# Reading an antibody interface on a sigma-70 region 4 domain protein

A histidine on one of the target's helices sits in the middle of this binding site, offering a flat ring to pack against and nitrogens for hydrogen bonds. The target is an RNA polymerase sigma-70 region 4 domain-containing protein from Catenulispora, possibly a single domain of it, and the binder is an antibody Fv. All structures and effects here come from computational prediction, not measurement.

Target sequence: MTERGAFREKFDALDAAMRATLVFRYREGLPLAHVAQLVEADVERLGPRIERALAGLGCGEEALRQRLDELRDDPGLSSFALITVVRAERRRRRFRLGGLVWRRA

Starting antibody: VH: QVQLVQSGAEVKKPGASVKVSCKASGYTFEVVIDEWVRQAPRQGLEWMGEIIQILGSIRLNQKFKDRVTMTRDTSTSTVYMELSSLRSEDTAVYYCARSIFRYGMQYWGQGTLVTVSS VL: DIVMTQTPLSLSVTPGQPASISCRSSQSLLQSAGNTQLYWYLHKPGQPPQLLIYEVSKRFSGVPDRFSGSGSGTDFTLKISRVEAEDVGVYYCMQSYSRTNTFGGGTKVEIK

Predicted starting complex, target first:
Amino acid sequence: MTERGAFREKFDALDAAMRATLVFRYREGLPLAHVAQLVEADVERLGPRIERALAGLGCGEEALRQRLDELRDDPGLSSFALITVVRAERRRRRFRLGGLVWRRA
Amino acid sequence: QVQLVQSGAEVKKPGASVKVSCKASGYTFEVVIDEWVRQAPRQGLEWMGEIIQILGSIRLNQKFKDRVTMTRDTSTSTVYMELSSLRSEDTAVYYCARSIFRYGMQYWGQGTLVTVSS
Amino acid sequence: DIVMTQTPLSLSVTPGQPASISCRSSQSLLQSAGNTQLYWYLHKPGQPPQLLIYEVSKRFSGVPDRFSGSGSGTDFTLKISRVEAEDVGVYYCMQSYSRTNTFGGGTKVEIK
């Protein structure tokens, strides 16, 4: 397995919110408050979660940015594709948590 | 290469509303933030709010949240800022700007002077 | 909101001489993963503002290398190594760390 392939497997194993977080923060350079809004996360807790994800990936922030830049043409890692998956996952999570009292917003 | 063209100058009386438009042309980027910034006479720049275009989500400076509405028309690539209950201190040049991620507000409209006087 | 305080309020500079502008935030901007969202804008007379510096120290495309940004935490600096006539205007720092973007009060740069 190439080092690029090993990175991609680890990245793909992250949950959808974290994959989008890393792309928006490091590839696109969005301020963390905007990233938190896009992925429906608590901005105050997002930093520590990012640190854990970087440790799991085994790379630093600049290396991550460079690797994500190299993947810019991947259709599954477009900003729109990432948001779509995050929103679908959040709906499923809210649906399961709200079980018997689900409401459309 | 993005260009932002704003609607023309407005003169309003206190208590009225004003709606400023900002039409974008040029390249479309995946994640774009459209910003509104104003400058009153002899004062600095003041951020009013923004639209994060990929979701249409809006963030507002709390100073204005009860008086400002930001909307968009995606078919015409136009964003709007409407400020209601105008006061004389709302006299300012209003700018739209476009932020492309890490770079900040790199494209700016020409500015729209709004004058509020009785 | 994070208050951004700029000093000095104005500078009068002999052409070719350096200029230095300070920006201080009311709280640390370090707390985020990734680079600090601290920007510098120039507002020239008769023009809209223009972006000079992003992420504390990175020059935007087309910005001359006589402009440099530095700093961390609460203290940030913009330097112009040799001021030229075209550099006249009001300089603003801005943070995008919090829920509300805020500008500094501005520093006017003039040529003697």
């Amino acid at each position: 397995m190439t080092e690029r392939g090993a990175f991609r497997e680890k990245f793909d194993a992250l949950d959808a919110a974290m994959r989008a977080t890393l792309v928006f923060r490091y590839r696109e350079g969005l301020p963390l408050a905007h990233v938190a809004q896009l992925v429906e996360a608590d901005v105050e807790r997002l930093g520590p979660r990012i640190e854990r994800a970087l440790a799991g990936l085994g790379c630093g922030e600049e290396a991550l940015r460079q690797r994500l830049d190299e993947l810019r043409d991947d259709p599954g890692l477009s900003s729109f594709a990432l948001i779509t998956v995050v929103r679908a996952e959040r709906r499923r999570r809210r649906f399961r948590l709200g079980g018997l009292v689900w409401r459309r917003a | 290469q993005v260009q932002l063209v704003q609607s023309g100058a407005e003169v309003k009386k206190p208590g009225a509303s004003v709606k400023v438009s900002c039409k974008a042309s040029g390249y479309t980027f995946e994640v774009v933030i459209d910003e509104w910034v104003r400058q009153a006479p002899r004062q600095g720049l003041e951020w009013m709010g923004e639209i994060i275009q990929i979701l249409g989500s809006i963030r507002l400076n709390q100073k204005f949240k009860d008086r400002v509405t930001m909307t968009r028309d995606t078919s015409t690539s136009t964003v709007y800022m409407e400020l209601s209950s105008l006061r004389s201190e709302d006299t300012a040049v209003y700018y739209c700007a476009r932020s492309i991620f890490r770079y900040g507000m790199q494209y700016w409209g020409q500015g729209t002077l709004v004058t509020v006087s009785s | 909101d994070i208050v951004m305080t700029q000093t000095p309020l104005s500078l009068s500079v002999t052409p070719g001489q350096p200029a230095s502008i300070s920006c201080r935030s009311s709280q640390s901007l370090l707390q985020s993963a990734g680079n600090t969202q601290l920007y510098w804008y120039l507002h020239k007379p008769g023009q809209p503002p223009q972006l000079l510096i992003y992420e504390v120290s990175k020059r935007f495309s087309g910005v001359p290398d006589r402009f440099s940004g530095s700093g961390s935490g609460t203290d940030f600096t913009l330097k112009i190594s040799r001021v030229e006539a075209e550099d006249v205007g009001v300089y603003y720092c801005m943070q995008s760390y919090s829920r509300t973007n805020t500008f500094g009060g501005g520093t006017k740069v003039e040529i003697k």

Numbering runs sequentially along each chain, without an antibody scheme. In the starting model, that histidine, target His34, is surrounded by heavy-chain Ile33, Glu50, Ile52 and Arg59. Nearby, heavy-chain and light-chain residues meet the target loop formed by Gly29, Leu30 and Pro31. Each mutant is compared with the parent, meaning the best design so far.

## Heavy-chain E50Q and light-chain Q37R

What happens when one substitution removes a negative charge and another adds a positive one?

Prediction: The mutant scores below the parent. Heavy-chain Glu50 hydrogen-bonds to target His34 in the parent, and light-chain Gln37 rests against target Pro31. The mutant cannot be placed reliably on the target, and neither substitution can be blamed alone.

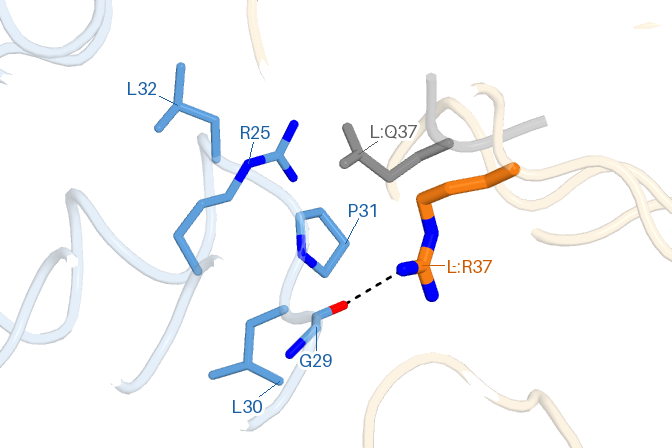
Light-chain Q37R near target Arg25 and Pro31, with the old side chain gray, the new one orange and target residues blue. Throughout, dashed lines are the polar contacts of just the one model drawn; some don't hold up in repeat predictions, and the text doesn't count them.

## Heavy-chain S57Q and light-chain S32D

Can two peripheral serines become larger polar residues?

Prediction: The pair is computed to be unfavorable. Heavy-chain Ser57 only grazes target Gln37, and light-chain Ser32 has no consistent partner. These sparse contacts do not explain why the mutant lacks a dependable binding mode.

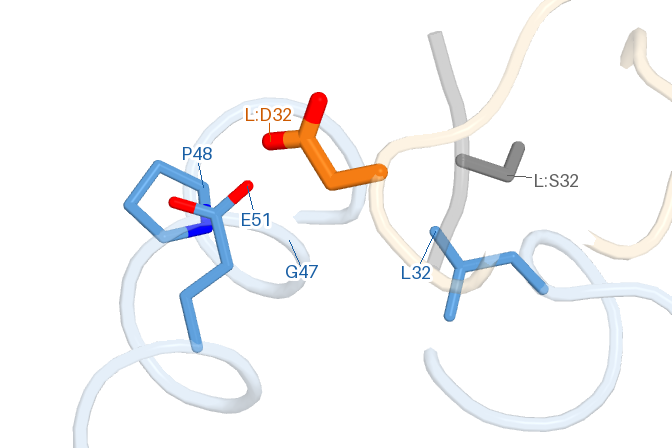
Light-chain S32D, overlaid on the parent's pose, near target Gly47 and Glu51.

## Heavy-chain I52H and light-chain A33V

How does a polar ring at one position combine with a branched side chain at another?

Prediction: This mutant underperforms in silico. In the parent, heavy-chain Ile52 lies against target His34, while light-chain Ala33 touches target Ile50 and hydrogen-bonds through its backbone to target Arg25. Both sites change at once, and the resulting complex is too uncertain to interpret.

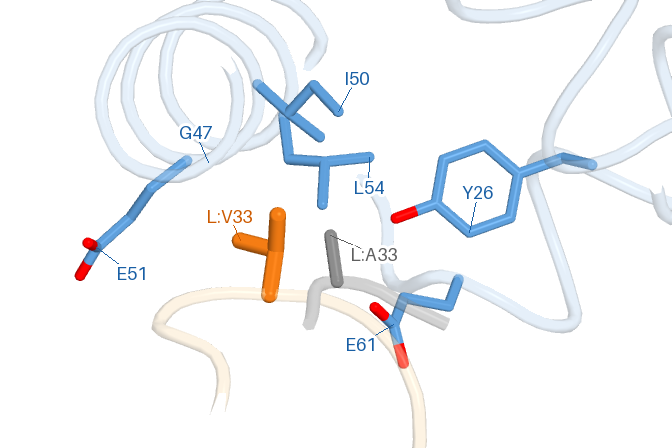
Light-chain A33V near target Tyr26, Ile50 and Glu51.

## Light-chain A33L

What does leucine do in place of that alanine?

Prediction: Predicted affinity is lower. Leucine could in principle extend the nonpolar contact with target Ile50, but no convincing pose emerges. With the antibody backbone close enough to bond to target Arg25, there may be room for only a small side chain.

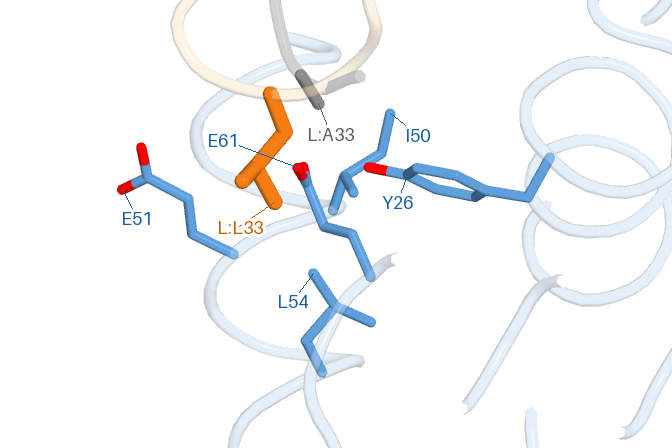
Light-chain A33L, overlaid on the parent's pose, near target Tyr26, Ile50 and Leu54.

## Heavy-chain R102H

Can histidine stand in for arginine in CDR-H3?

Prediction: The predicted effect is negative. Heavy-chain Arg102 hydrogen-bonds to the backbone of target Tyr26 and contacts target Gly29, despite the like charge of nearby target Arg65. Histidine may lack the reach for this role, though the mutant's placement is unresolved.

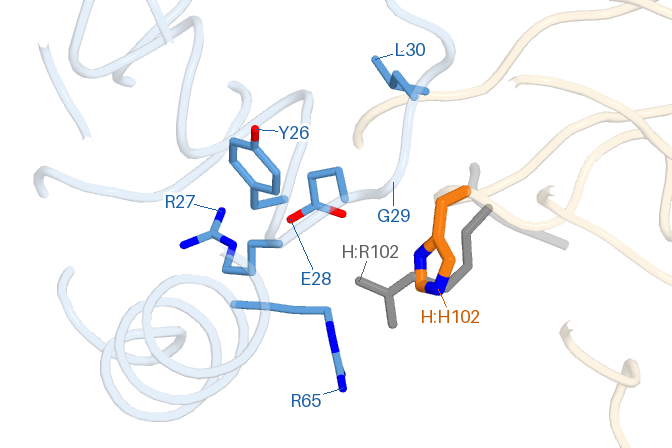
Heavy-chain R102H near target Tyr26, Gly29 and Arg65.

## Heavy-chain I52H

How does this substitution behave by itself?

Prediction: It scores below the parent. The isoleucine that packs against target His34 is gone, and the model settles on no trustworthy arrangement. A compact polar ring may be a poor replacement for that nonpolar surface.

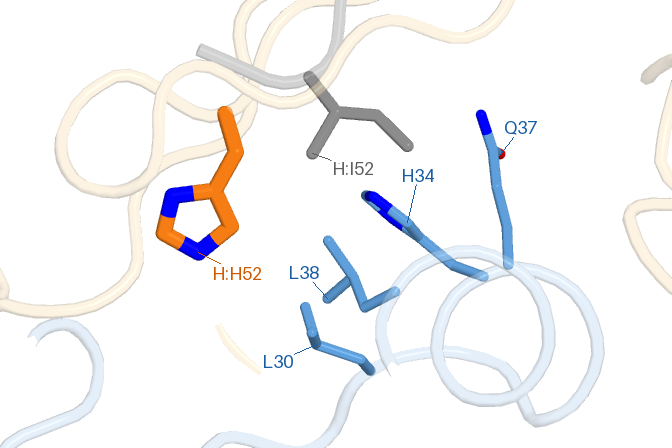
Heavy-chain I52H near target His34, Gln37 and Leu38.

## Heavy-chain I54Y and light-chain Q37I

What follows from adding an aromatic ring and replacing an amide with hydrocarbon?

Prediction: The combination is computed to be unfavorable. The parent sets heavy-chain Ile54 against target Ser79 and Ile83, and light-chain Gln37 against target Pro31. Crowding at the first site or lost polarity at the second could be responsible, but there is no reliable mutant structure to decide.

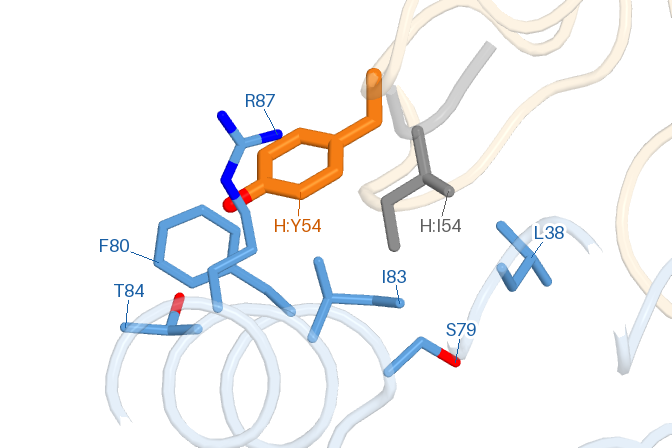
Heavy-chain I54Y near target Ser79, Phe80 and Ile83.

## Light-chain E55D

Does shortening an acidic side chain in CDR-L2 matter?

Prediction: The mutant underperforms in silico. Light-chain Glu55 has no persistent contact with the target, yet aspartate leaves the docking uncertain. The contacts offer no explanation.

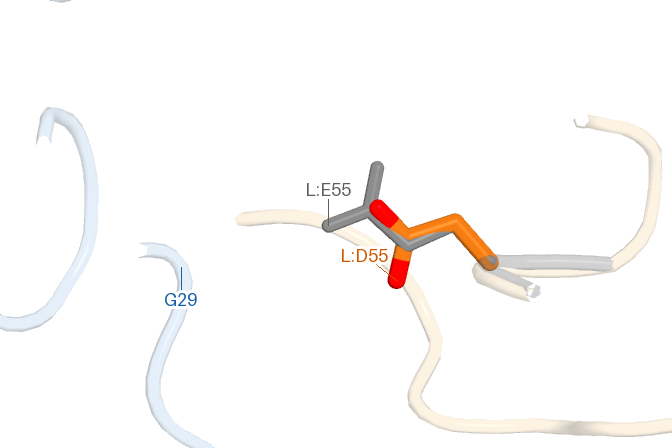
Light-chain E55D, overlaid on the parent's pose, near target Gly29.

## Heavy-chain E30D and F101L

What if a glutamate and a phenylalanine both shrink?

Prediction: Predicted affinity is higher, and this mutant becomes the parent. Heavy-chain Glu30 hydrogen-bonds to target Ser79 but sits near the like charge of target Glu28. Aspartate only brushes Ser79 and avoids that close approach in this model. Heavy-chain Leu101 keeps the phenylalanine's contact with Glu28.

New packing also joins heavy-chain Ile52 to target Gln37 and light-chain Gln31 to target Leu32. Reduced repulsion or better seating may contribute, but the substitutions are not tested separately.

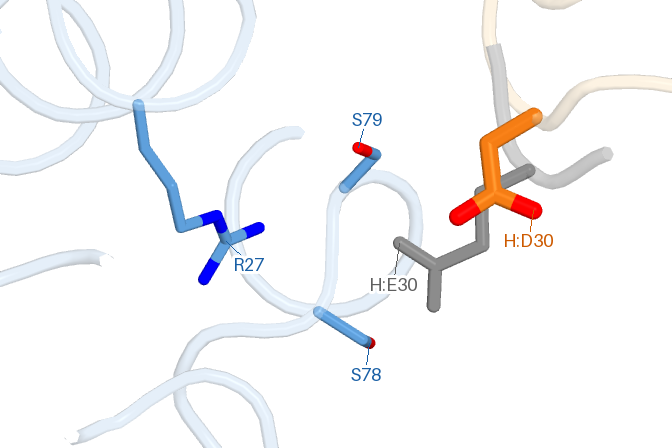
Heavy-chain E30D near target Arg27, Ser78 and Ser79.

## Light-chain Y97W

How does a larger aromatic ring fare in CDR-L3?

Prediction: It scores about level with the parent and is not kept. Light-chain Tyr97 skims target Ala33, whereas tryptophan finds no regular partner. Changes elsewhere may cancel out: for example, heavy-chain Arg102 gains a bond to the target Tyr26 backbone while heavy-chain Leu55 loses target Ile83.

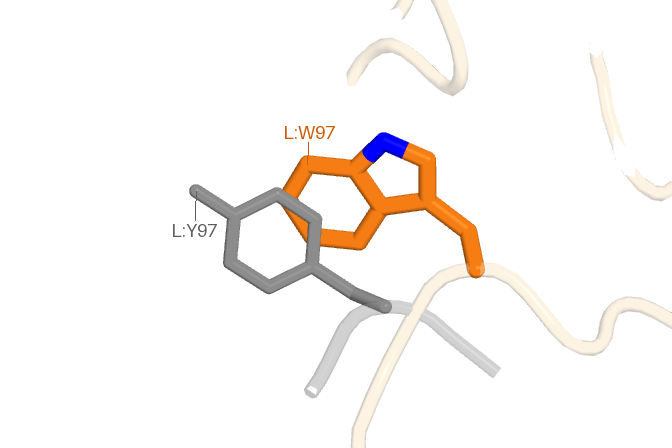
Light-chain Y97W, with no target residue close enough to draw.

## Heavy-chain G104L and light-chain Q37E

What comes of giving a glycine a side chain while turning an amide into an acid?

Prediction: The mutant outperforms the parent in silico, and both substitutions carry forward. Heavy-chain Leu104 reaches target Pro31, where glycine offers no stable contact, and light-chain Glu37 keeps its position's packing on the same proline. Heavy-chain Arg59 also gains a hydrogen bond to target His34. Covering more of the nonpolar proline ring is a plausible benefit, though the new charge could matter too.

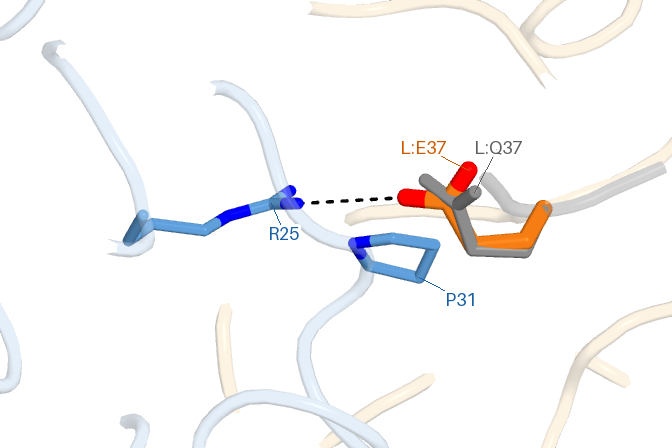
Light-chain Q37E near target Arg25 and Pro31.

## Light-chain N35W

How does CDR-L1 respond to tryptophan in place of asparagine?

Prediction: The predicted effect is negative. Light-chain Asn35 only just meets target Arg25 in the parent, while tryptophan packs against both Arg25 and Tyr26. The added contact does not explain the decline, although the bulky ring might strain the antibody loop.

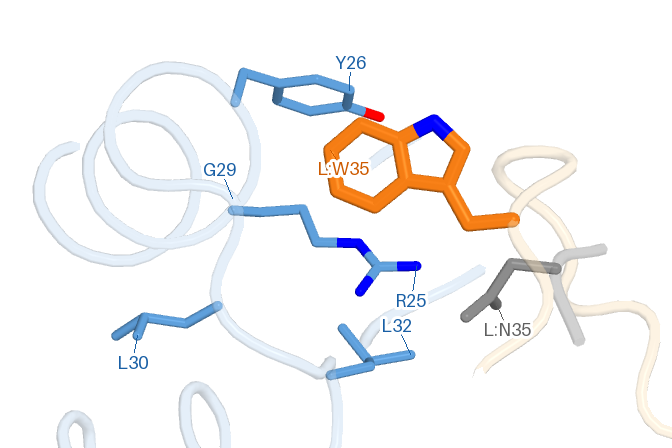
Light-chain N35W near target Arg25 and Tyr26.

## Heavy-chain I33Q and E50Q

Can glutamine serve at both positions?

Prediction: The pair scores below the parent. Heavy-chain Gln33 retains packing on target His34 and adds a hydrogen bond, but heavy-chain Gln50 loses the glutamate's bond to it. The histidine also loses its packing with heavy-chain Ile52 and its bond to heavy-chain Arg59. The new bond apparently cannot repay the disturbance around the ring.

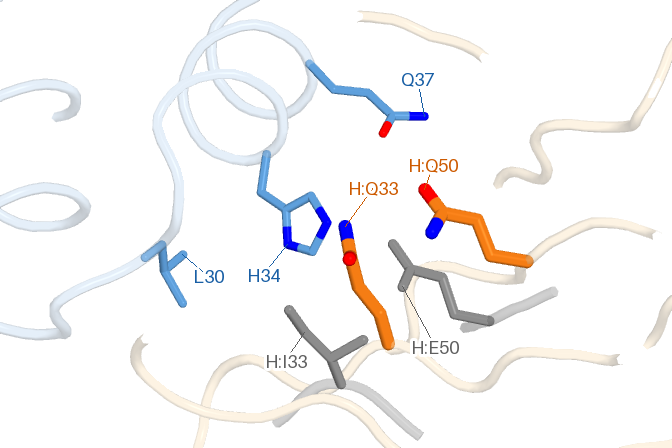
Heavy-chain I33Q and E50Q near target Leu30, His34 and Gln37.

## Light-chain E37L and S96H

What happens when the acid becomes nonpolar and a serine becomes a ring?

Prediction: Predicted affinity is far lower. Light-chain Leu37 still contacts target Pro31. Light-chain Ser96 lightly touches target Pro31 and His34, whereas histidine presses against target Ala33 and His34. The antibody shifts, and His34 loses its contacts with heavy-chain Ile52 and Arg59. The new ring may act as a wedge, but the lost charge cannot be ruled out.

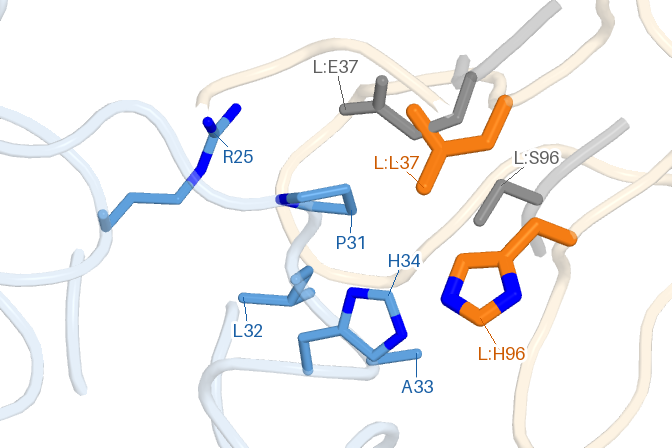
Light-chain S96H and E37L near target Pro31, Ala33 and His34.

## Heavy-chain L101Q and light-chain N35G

What is the effect of adding an amide to one loop and removing one from another?

Prediction: Predicted affinity is essentially unchanged, so the parent stays. Like leucine in the current parent, heavy-chain Gln101 makes only glancing contact with target Glu28, Gly29 and Leu30. Light-chain Gly35 replaces a faint contact with a backbone hydrogen bond to target Arg25, suggesting that the asparagine side chain is dispensable here.

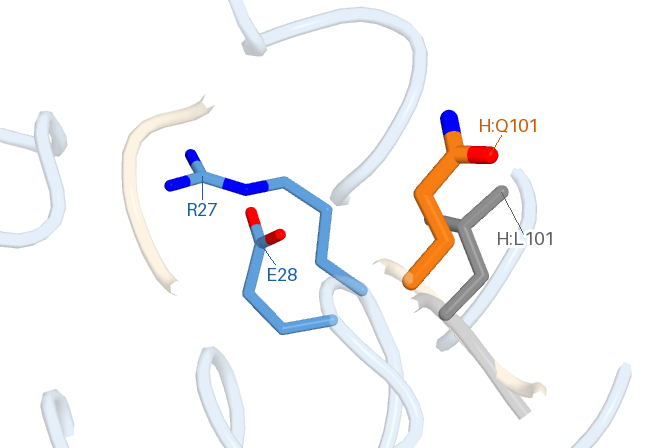
Heavy-chain L101Q near target Arg27 and Glu28.

## Heavy-chain L101P

How does proline behave at the same CDR-H3 position?

Prediction: The substitution is computed to be favorable and joins the parent. Proline packs against target Gly29 and Leu30, which leucine merely grazes. The heavy-chain Ile58 backbone gains a hydrogen bond to target Gln37, while heavy-chain Asp30 loses packing on target Ser79. Proline restricts the backbone and may hold CDR-H3 in a shape that matches the target loop.

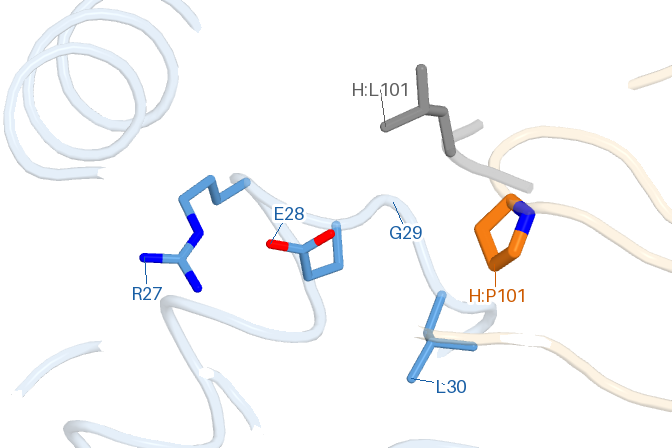
Heavy-chain L101P near target Glu28, Gly29 and Leu30.

## Heavy-chain E50Q and I52Y

How does neutralizing the glutamate combine with a neighboring tyrosine?

Prediction: The predicted effect is roughly neutral, and the parent is retained. Heavy-chain Gln50 gives up the hydrogen bond to target His34, while heavy-chain Tyr52 covers target His34, Gln37 and Leu38 as isoleucine does. Heavy-chain Ser57 and Ile58 lose their bonds to Gln37, perhaps offset by new packing such as heavy-chain Val31 on target Phe24.

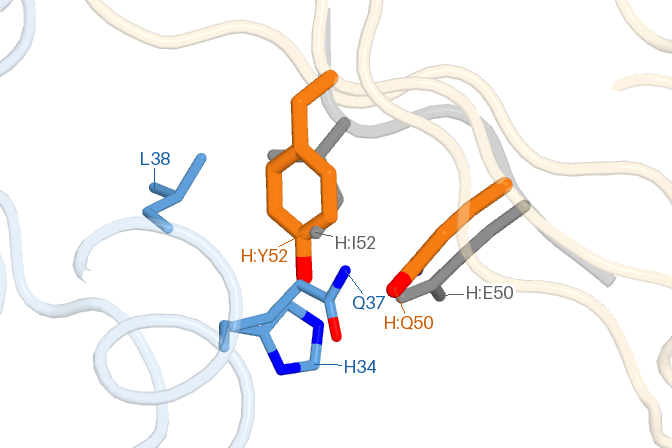
Heavy-chain I52Y and E50Q near target His34, Gln37 and Leu38.

## Heavy-chain D30L and light-chain S32N

What if the aspartate turns nonpolar while a serine grows into an amide?

Prediction: This mutant underperforms in silico. In the current parent, heavy-chain Asp30 hydrogen-bonds to target Ser79 and lies near target Glu28. Leucine removes the like charge but makes no lasting contact. Light-chain Asn32 preserves the serine's packing on target Gly47 and its bond to target Glu51, so the lost Ser79 bond is the likelier cause, though this is not isolated.

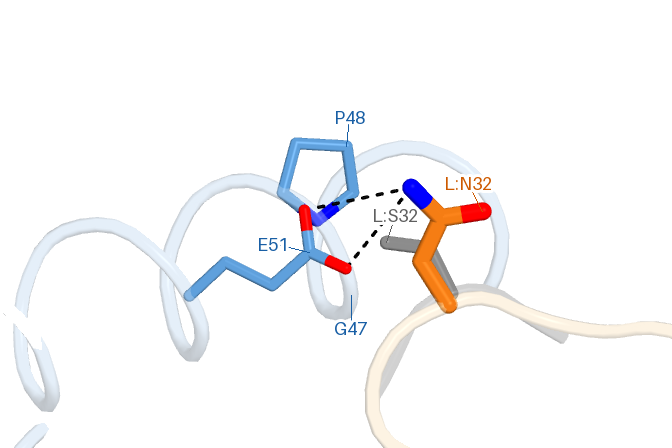
Light-chain S32N near target Gly47, Pro48 and Glu51.

## Heavy-chain E30D, F101P and G104L with light-chain Q37E

The best design overall carries these substitutions, reaching proline by way of leucine. It scores far above the starting antibody, and its interface is predicted with confidence.

Final antibody: VH: QVQLVQSGAEVKKPGASVKVSCKASGYTFDVVIDEWVRQAPRQGLEWMGEIIQILGSIRLNQKFKDRVTMTRDTSTSTVYMELSSLRSEDTAVYYCARSIPRYLMQYWGQGTLVTVSS VL: DIVMTQTPLSLSVTPGQPASISCRSSQSLLQSAGNTELYWYLHKPGQPPQLLIYEVSKRFSGVPDRFSGSGSGTDFTLKISRVEAEDVGVYYCMQSYSRTNTFGGGTKVEIK

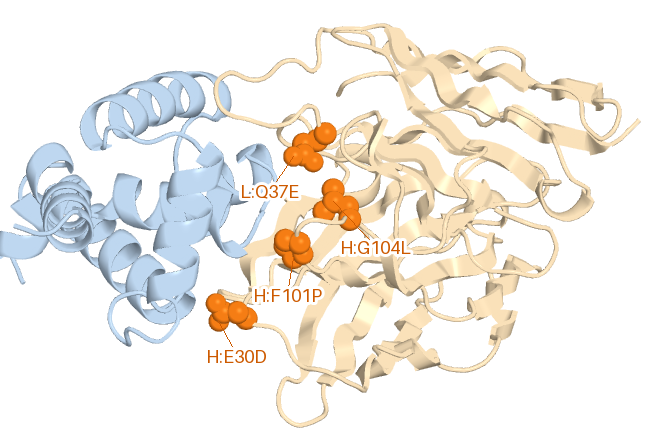
The whole final complex, with the target pale blue, the binder pale orange and side chains that differ from the start as orange spheres.

## What this target wants from a binder

The predictions favor a mixed enclosure for target His34: nonpolar packing from heavy-chain Ile33, Ile52 and Leu104, with hydrogen bonds from heavy-chain Glu50 and Arg59. There is some latitude, since E50Q with I52Y is tolerated. Heavy-chain Ile54 and Leu55 extend the nonpolar surface to target Ile83, while heavy-chain Ser57 and the Ile58 backbone bond to target Gln37.

Along the target loop from Gly29 to Pro31, the models prefer rigid proline at heavy-chain 101, and leucine at heavy-chain 104 together with glutamate at light-chain 37. At the edges, the favored design uses short side chains: heavy-chain Asp30 by target Ser79, light-chain Ser32 by target Glu51 and light-chain Ala33 by target Ile50.

The predictions argue against extra bulk at light-chain 33 or 35, histidine at heavy-chain 52 or 102, and shortening light-chain Glu55. They most strongly disfavor light-chain E37L with S96H, a pair that shifts the antibody and disrupts the enclosure around target His34.